The target is a PRD domain-containing protein from Pasteurellaceae.

Target sequence: MDIQSHLKMLQVRKLIDEQIVEIVFNAQDHLAQHWHVDVNTMQVQTLLVHLANALGRIKRQHCASPLHKDFQIKIQSAVCFPVVSAMHQDILDLIPFPIPDNEQTYFLANYYSLLLDQPDILKKCN

Starting nanobody, numbered sequentially along the chain: QVQLQESGGGLVQAGGSLRLSCAASGRTDSISVVGWFRQAPGKEREFVTAIIWSDGSTNYADSVKGRFTISRDNAKNTAYLQMNSLKPEDTAVYYCAGSNALWFGDEDDYDYWGQGTQVTVSS

Backbone model:
Amino acid sequence: MDIQSHLKMLQVRKLIDEQIVEIVFNAQDHLAQHWHVDVNTMQVQTLLVHLANALGRIKRQHCASPLHKDFQIKIQSAVCFPVVSAMHQDILDLIPFPIPDNEQTYFLANYYSLLLDQPDILKKCN
Amino acid sequence: QVQLQESGGGLVQAGGSLRLSCAASGRTDSISVVGWFRQAPGKEREFVTAIIWSDGSTNYADSVKGRFTISRDNAKNTAYLQMNSLKPEDTAVYYCAGSNALWFGDEDDYDYWGQGTQVTVSS
Repeated sequence: MDIQSHLKMLQVRKLIDEQIVEIVFNAQDHLAQHWHVDVNTMQVQTLLVHLANALGRIKRQHCASPLHKDFQIKIQSAVCFPVVSAMHQDILDLIPFPIPDNEQTYFLANYYSLLLDQPDILKKCN
Repeated sequence: QVQLQESGGGLVQAGGSLRLSCAASGRTDSISVVGWFRQAPGKEREFVTAIIWSDGSTNYADSVKGRFTISRDNAKNTAYLQMNSLKPEDTAVYYCAGSNALWFGDEDDYDYWGQGTQVTVSS
């Protein structure tokens, strides 16, 4: 199922709203245009759908338990962390409501995973 | 296109141990996280533990820390939940779940679910 159809299903189920759909497509465009991410991979499409899910539950005032501290430290210690952090801040800037710290740990983890899957992004950011 | 099958549930006395298995089949190269959830009668399903498939990093609910251990065997596409020092309150149906992304603390973060296996801990 493509991302547009998946997000529409979440909307029909009232798990996300139109604002979240717009944020997710803006995030996709930003990743493609600014960061040169191949956004058509299964990993990125899944990341975007789960981002939508996370934003929906945040607006319902629920949030996931934080990522375990050991994994957070691993991400923060990675050579690519400055890029992970920059991607995270770019996407946060697209979101007009506060994101709990617990959820931000998952955002960082997914950008970290993206860079491991598409390491050529690091070369293009020289 | 991923199927998950739990096994290893059963009846055990308090203080005992049990090992659950979660075998993945189908498009398993897309799995980023495998987790375990449990649902006791009359309660909501709750997070137990998860493992990041690529590097083996783990996360545990506070109620099981020090007693339960999740592990993986990538060659067999199987995750294991070793449950030690079992208590009557651990009685539940245990579900294996898989995620294509690194969101795993909440059940809505999981894309694939097993059918569940019953664990019963007698006093």

All structures and binding outcomes here are computed predictions, not measurements.

The first variant makes the substitution D109E in the nanobody's CDR3, and predicted binding is sharply reduced. In the starting design, which is our initial baseline, Asp109 forms a salt bridge with target Arg57. With glutamate, the model cannot place the binder reliably. The charge is the same, so the extra methylene is probably hard to accommodate here.

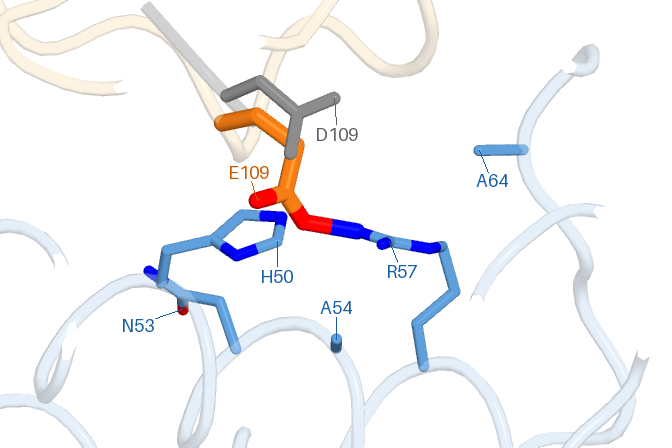
D109E near target His50, Asn53 and Arg57, with the old side chain in gray, the new one in orange and target residues in blue. These views use one predicted model apiece and draw its polar contacts as dashes; the text goes by what most predictions agree on, which may be fewer bonds.

Combining T58A in CDR2 with D111L in CDR3 gives a predicted loss. Binder Thr58 only grazes target His68, whereas Asp111 hydrogen-bonds to target His50, which a leucine side chain cannot do. That bond is the likelier cost, but the variant has no dependable structure and the substitutions are not separated.

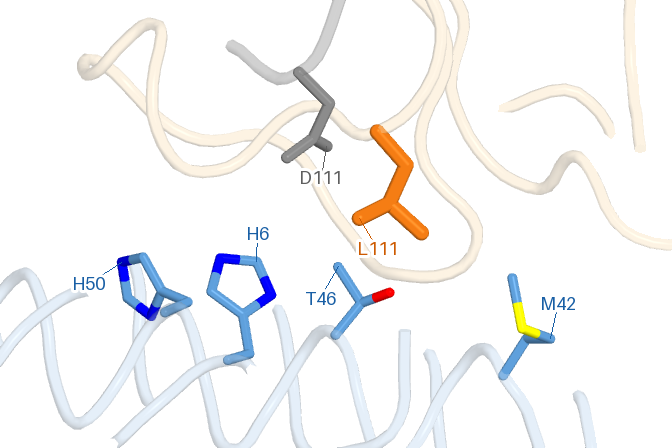
D111L beside target Met42, Thr46 and His50.

With D108V and D111G, both in CDR3, the nanobody is much less likely to bind, by the model. Asp108 lies at the fringe of target His50 and Asn53, and Asp111 again gives up the carboxylate that bonds to His50. Glycine may also loosen the loop, though the complex is too uncertain to show this.

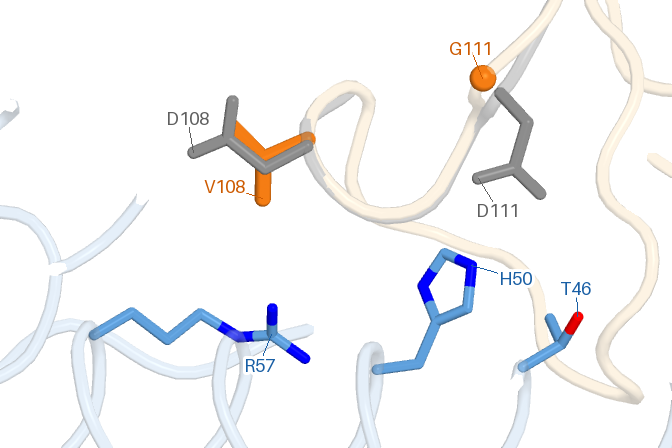
D108V and D111G superimposed on the baseline pose, with target Thr46, His50 and Arg57.

N100L, in CDR3, leaves predicted binding essentially unchanged. Leucine rests against target Thr46 just as asparagine does, which suggests that this contact needs a side chain of about that size and has little use for the amide. The starting design remains the baseline.

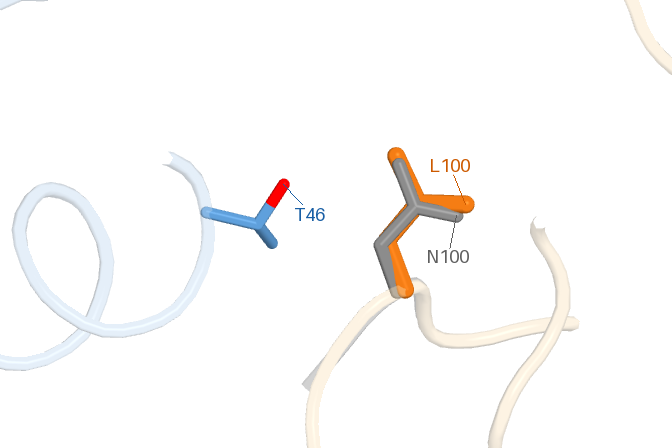
N100L next to target Thr46.

The adjacent CDR3 substitutions G105E and D106E bring a predicted gain. Gly105 hardly reaches target Tyr106, but Glu105 lies against target Ala64 and Ser65, hydrogen-bonding to the serine's backbone and side chain. Binder position 106 trades its salt bridge with target Arg57 for packing against that arginine and a hydrogen bond to target His62. In CDR2, Asp55 also picks up target Phe71. The new hold on the target's loop plausibly helps, although neither substitution is tested alone. Both enter the baseline.

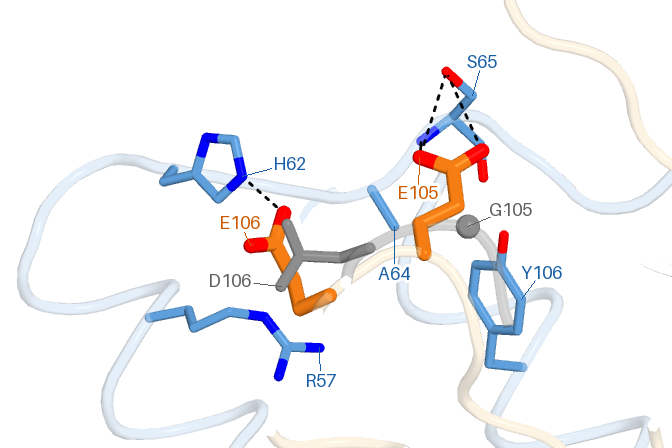
G105E and D106E among target Arg57, His62, Ala64, Ser65 and Tyr106.

L102P together with E106D, both in CDR3, is predicted to be severely damaging. Leu102 contacts target Ala109 and Asn110, and its backbone hydrogen-bonds to that asparagine. Proline has no amide hydrogen and constrains the backbone, so it may disrupt this arrangement, while the shorter Asp106 may fall short of target His62. No reliable complex emerges to distinguish these effects.

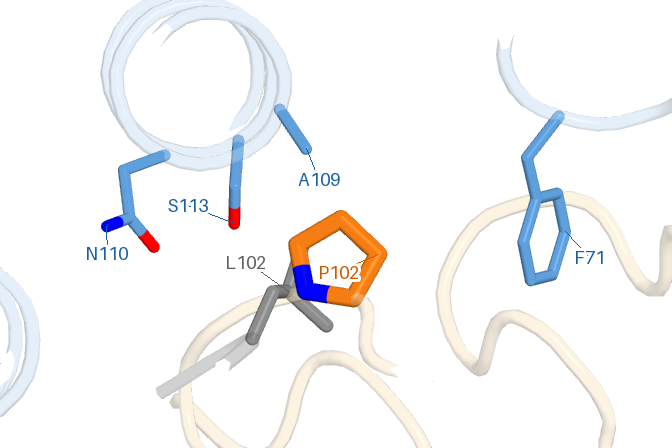
L102P with target Phe71, Ala109, Asn110 and Ser113.

A101T, in CDR3, improves predicted binding. Alanine already touches target Thr46 and His50; threonine keeps both, reaches Leu47 and hydrogen-bonds to His50. Its methyl and hydroxyl groups seem well matched to this partly apolar, partly polar stretch of helix. Binder Asp109 loses its backbone hydrogen bond to target His50 and its salt bridge to Arg57, though Glu106 now pairs with that arginine. Thr101 is carried forward.

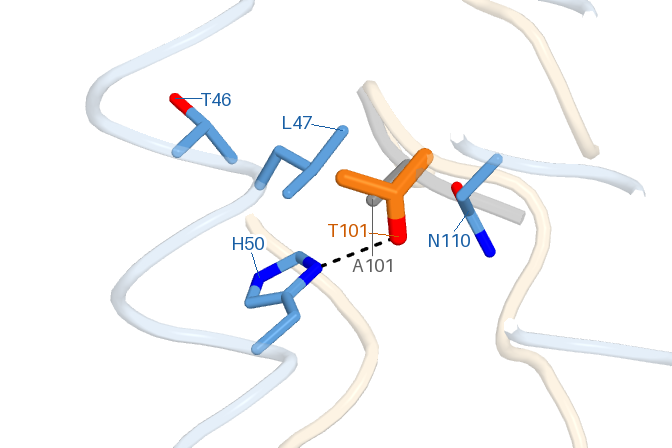
A101T against target Thr46, Leu47, His50 and Asn110.

Next door, L102M reduces predicted binding. Methionine preserves leucine's contacts with target Phe71 and Ala109 and the backbone bond to Asn110, and adds packing against Asn110. Elsewhere, the salt bridge with target Arg57 passes from binder Glu106 to Asp109, and binder Trp103 gains a hydrogen bond to target Glu103. These contacts do not readily explain the loss.

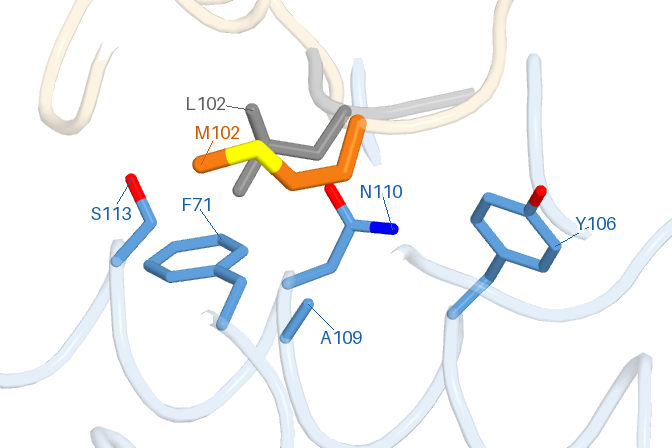
L102M surrounded by target Phe71, Tyr106, Ala109 and Asn110.

In CDR2, the pair D55Y and S57K produces a predicted loss. In the baseline, Asp55 leans on target Phe71 and Ser57 just brushes it. Tyr55 spreads across target Asp70, Phe71 and Lys74 and bonds to the Asp70 backbone, while Lys57 meets target His68 and forms a salt bridge with Asp70. The interface looks richer, so the contacts alone do not account for the result.

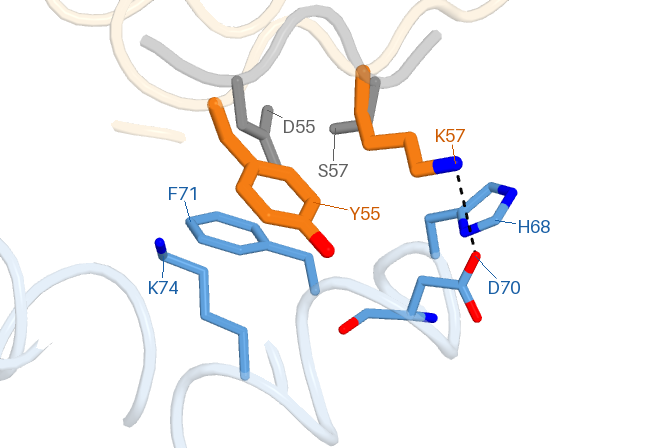
D55Y and S57K facing target His68, Asp70, Phe71 and Lys74.

The single substitution E106L causes a large predicted loss. Leucine still lies along target Arg57, but glutamate's salt bridge to it and hydrogen bond to target His62 are gone. Since the packing survives, the value of this binder position appears to come mainly from the carboxylate.

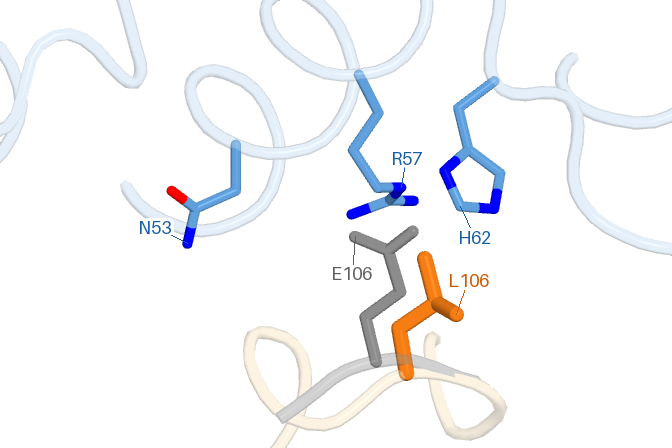
E106L alongside target Asn53, Arg57 and His62.

A variant carrying W103Y and D108G in CDR3 is far less likely to bind, by the model. Trp103 nestles between target helices, against His50, Leu51 and Ala54 on one side and Tyr106, Phe107 and Asn110 on the other. Tyrosine retains only Tyr106 of these, instead touching target Ala64 and bonding to target Glu103. Meanwhile, Gly108 replaces the salt bridge that Asp108 now makes to target Arg13 with a backbone bond to target Asn53. The smaller ring probably fills the site poorly, though either change could contribute.

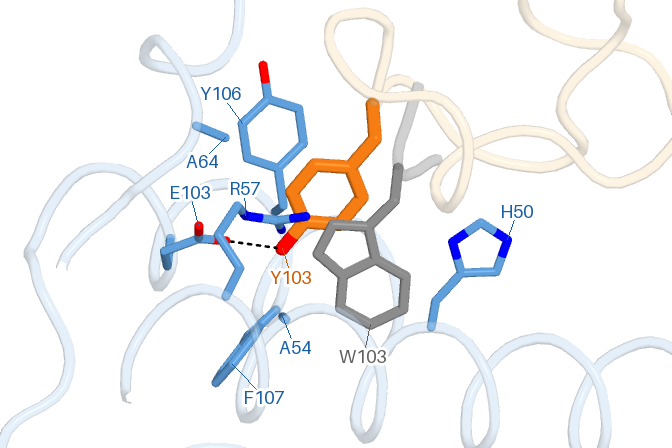
W103Y amid target His50, Ala54, Ala64, Glu103, Tyr106 and Phe107.

D109E, tried on the current baseline, is predicted to be highly damaging. By now binder Asp109 hydrogen-bonds to target Asn53 instead of pairing with Arg57, yet glutamate once more leaves the binding mode unresolved. The same result in both settings suggests that side-chain length matters here, perhaps for the shape of CDR3 itself.

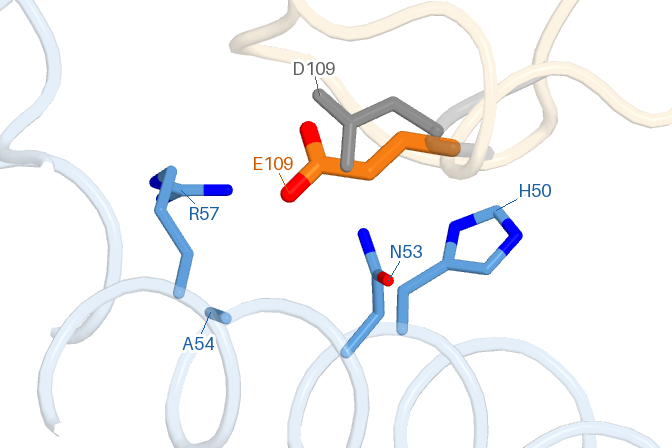
D109E overlaid on the baseline pose, near target His50, Asn53, Ala54 and Arg57.

Pairing N100L with D108N is predicted to be advantageous. Leu100 keeps target Thr46 and adds Met42, a natural apolar partner. Asn108 exchanges the salt bridge with target Arg13 for a hydrogen bond, and binder Glu106 gains a bond to target Asn53. N100L alone was neutral, but on an earlier baseline, so the gain could come from either substitution or their combination. Both are kept.

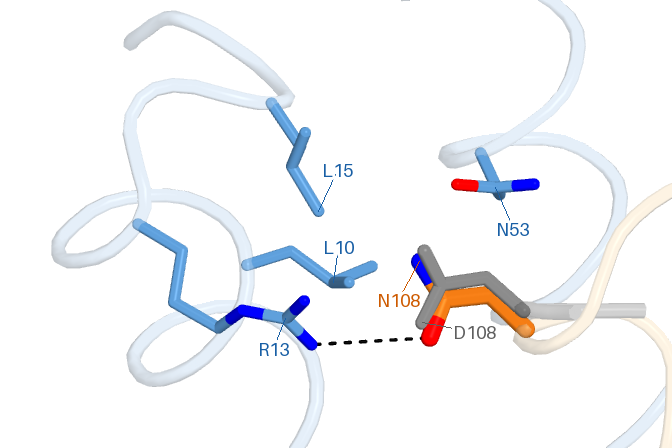
D108N near target Leu10, Arg13, Leu15 and Asn53.

When S32K in CDR1 accompanies L102P, predicted binding is greatly reduced. Ser32 has no stable target contact, while Lys32 forms a salt bridge with target Asp117. Pro102 sits against target Tyr106, Ala109 and Asn110, but loses Phe71 and the backbone bond to Asn110. Its neighbour Thr101 also loses target Leu47 and the bond to His50, which suggests that proline distorts this segment of CDR3.

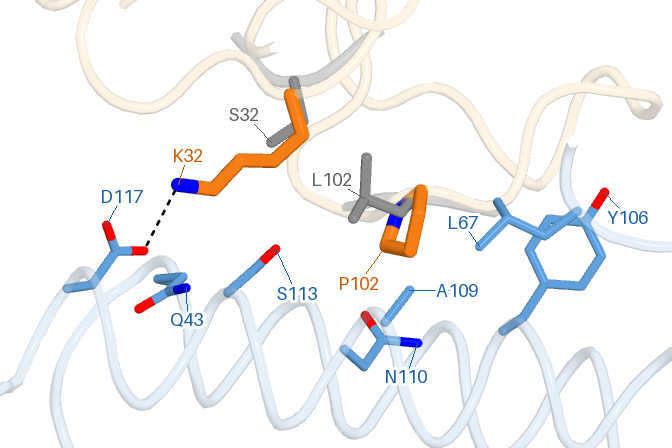
L102P and S32K with target Tyr106, Ala109, Asn110 and Asp117.

S32K with the CDR3 substitution S99L gives a predicted loss. Lys32 again reaches target Asp117, and Leu99, like serine, only skims target His50. Binder Asp109 gains contacts with target His50 and Asn53, but Glu105 loses its packing against target Ser65, Glu106 its bond to Asn53, and Asp111 its bond to His50. This rearrangement may cost more than the new salt bridge returns.

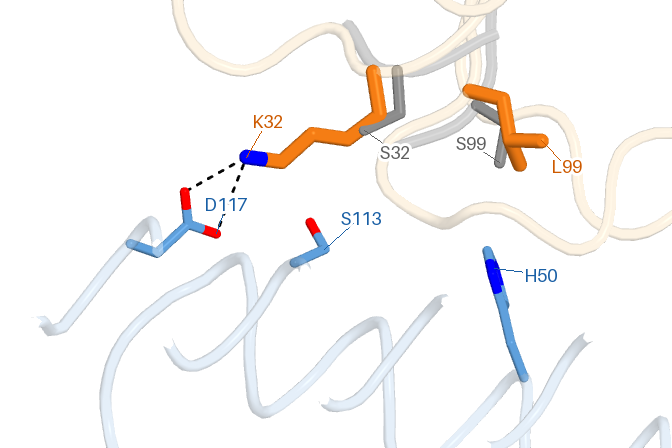
S32K and S99L with target His50, Ser113 and Asp117.

Introducing L102P and W103L together makes the nanobody much less likely to bind, by the model. The baseline's backbone bond to target Asn110 and its indole between the helices are both at stake, and the variant finds no convincing placement. A constrained backbone and a smaller side chain could each be responsible.

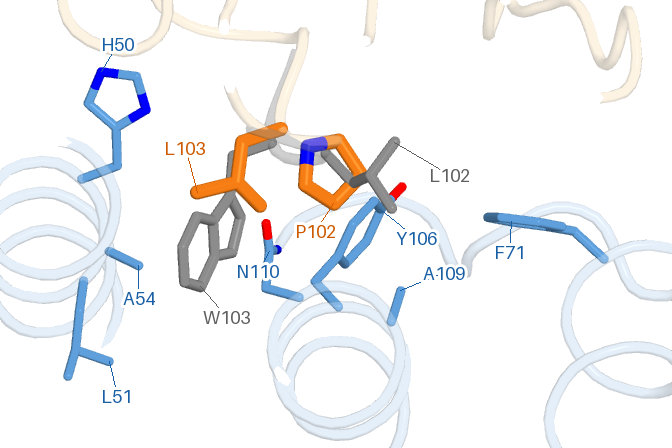
W103L and L102P mapped onto the baseline pose, with target His50, Leu51, Phe71, Tyr106 and Asn110.

For W103L plus E106D, the predicted loss is large. Leucine presumably cannot span the surface that tryptophan covers, and aspartate may not reproduce Glu106's links to target Asn53 and Arg57. The modelled complex is too doubtful to inspect. Aspartate did pair with Arg57 in the starting design, which makes losing the indole the stronger suspect.

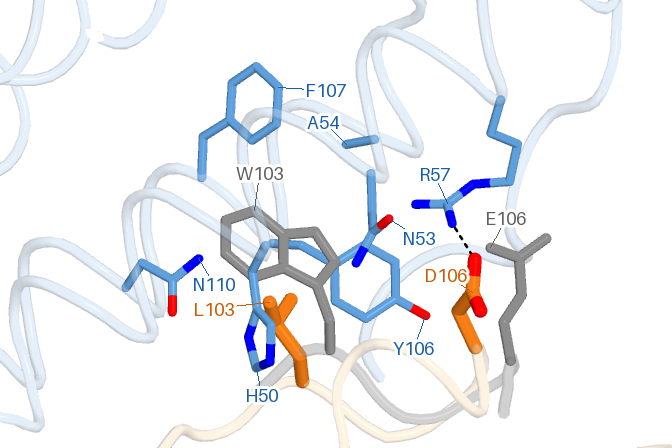
W103L and E106D among target His50, Asn53, Arg57, Tyr106 and Phe107.

S99L combined with L102P is predicted to be strongly damaging. Ser99 has only a glancing contact with target His50 to lose, whereas Leu102 engages target Phe71, Ala109 and Asn110. The model settles on no clear docking arrangement. Every variant containing Pro102 fares similarly, which implicates the proline, although it never appears alone.

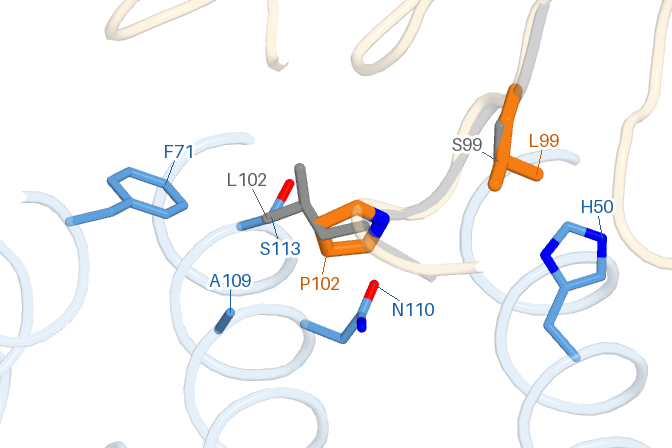
L102P and S99L placed on the baseline pose, with target His50, Phe71, Ala109 and Asn110.

The best design overall carries N100L, A101T, G105E, D106E and D108N, all in CDR3. Its predicted binding is greatly improved over the start, and its interface is modelled with confidence.

Final sequence: QVQLQESGGGLVQAGGSLRLSCAASGRTDSISVVGWFRQAPGKEREFVTAIIWSDGSTNYADSVKGRFTISRDNAKNTAYLQMNSLKPEDTAVYYCAGSLTLWFEEENDYDYWGQGTQVTVSS

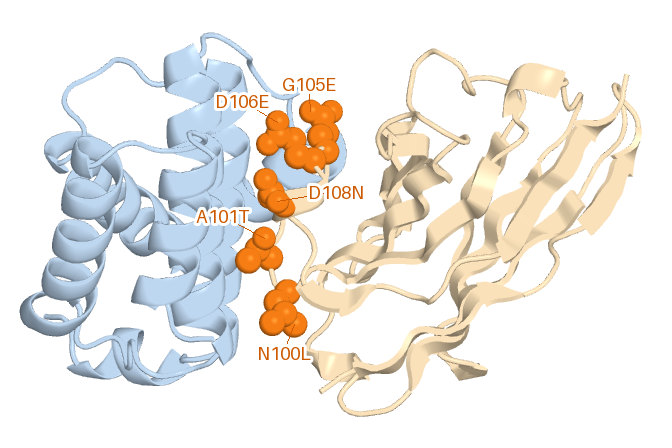
The final complex, with the target in pale blue, the nanobody in pale orange and the substituted side chains as orange spheres.

Against this target, the predictions favor a CDR3 with a largely apolar centre fitted to the helices bearing His50 and Asn110. That means a broad aromatic, Trp103, between the helices, and Leu102 against target Phe71 and Ala109 with its backbone free to bond to Asn110. Beside them, the small hydroxyl-bearing Thr101 engages target His50, and is the one gain traced to a single substitution. Leu100 covers target Met42 and Thr46, and Phe104 meets target Tyr106.

Around that centre, the predictions favor polar side chains of suitable reach: Glu105 for target Ser65, Glu106 for target Arg57 and Asn53, Asn108 for target Arg13, and Asp111 for target His50. Binder position 109 prefers aspartate to glutamate. In CDR2, the modest contacts of Ile52, Asp55 and Ser57 with target Phe71 and His68 fare better than the bulkier tyrosine and lysine pair. The changes to avoid in the binder, by the model, are proline or methionine at 102, a smaller residue at 103, an apolar one at 106, and probably removal of the carboxylate at 111.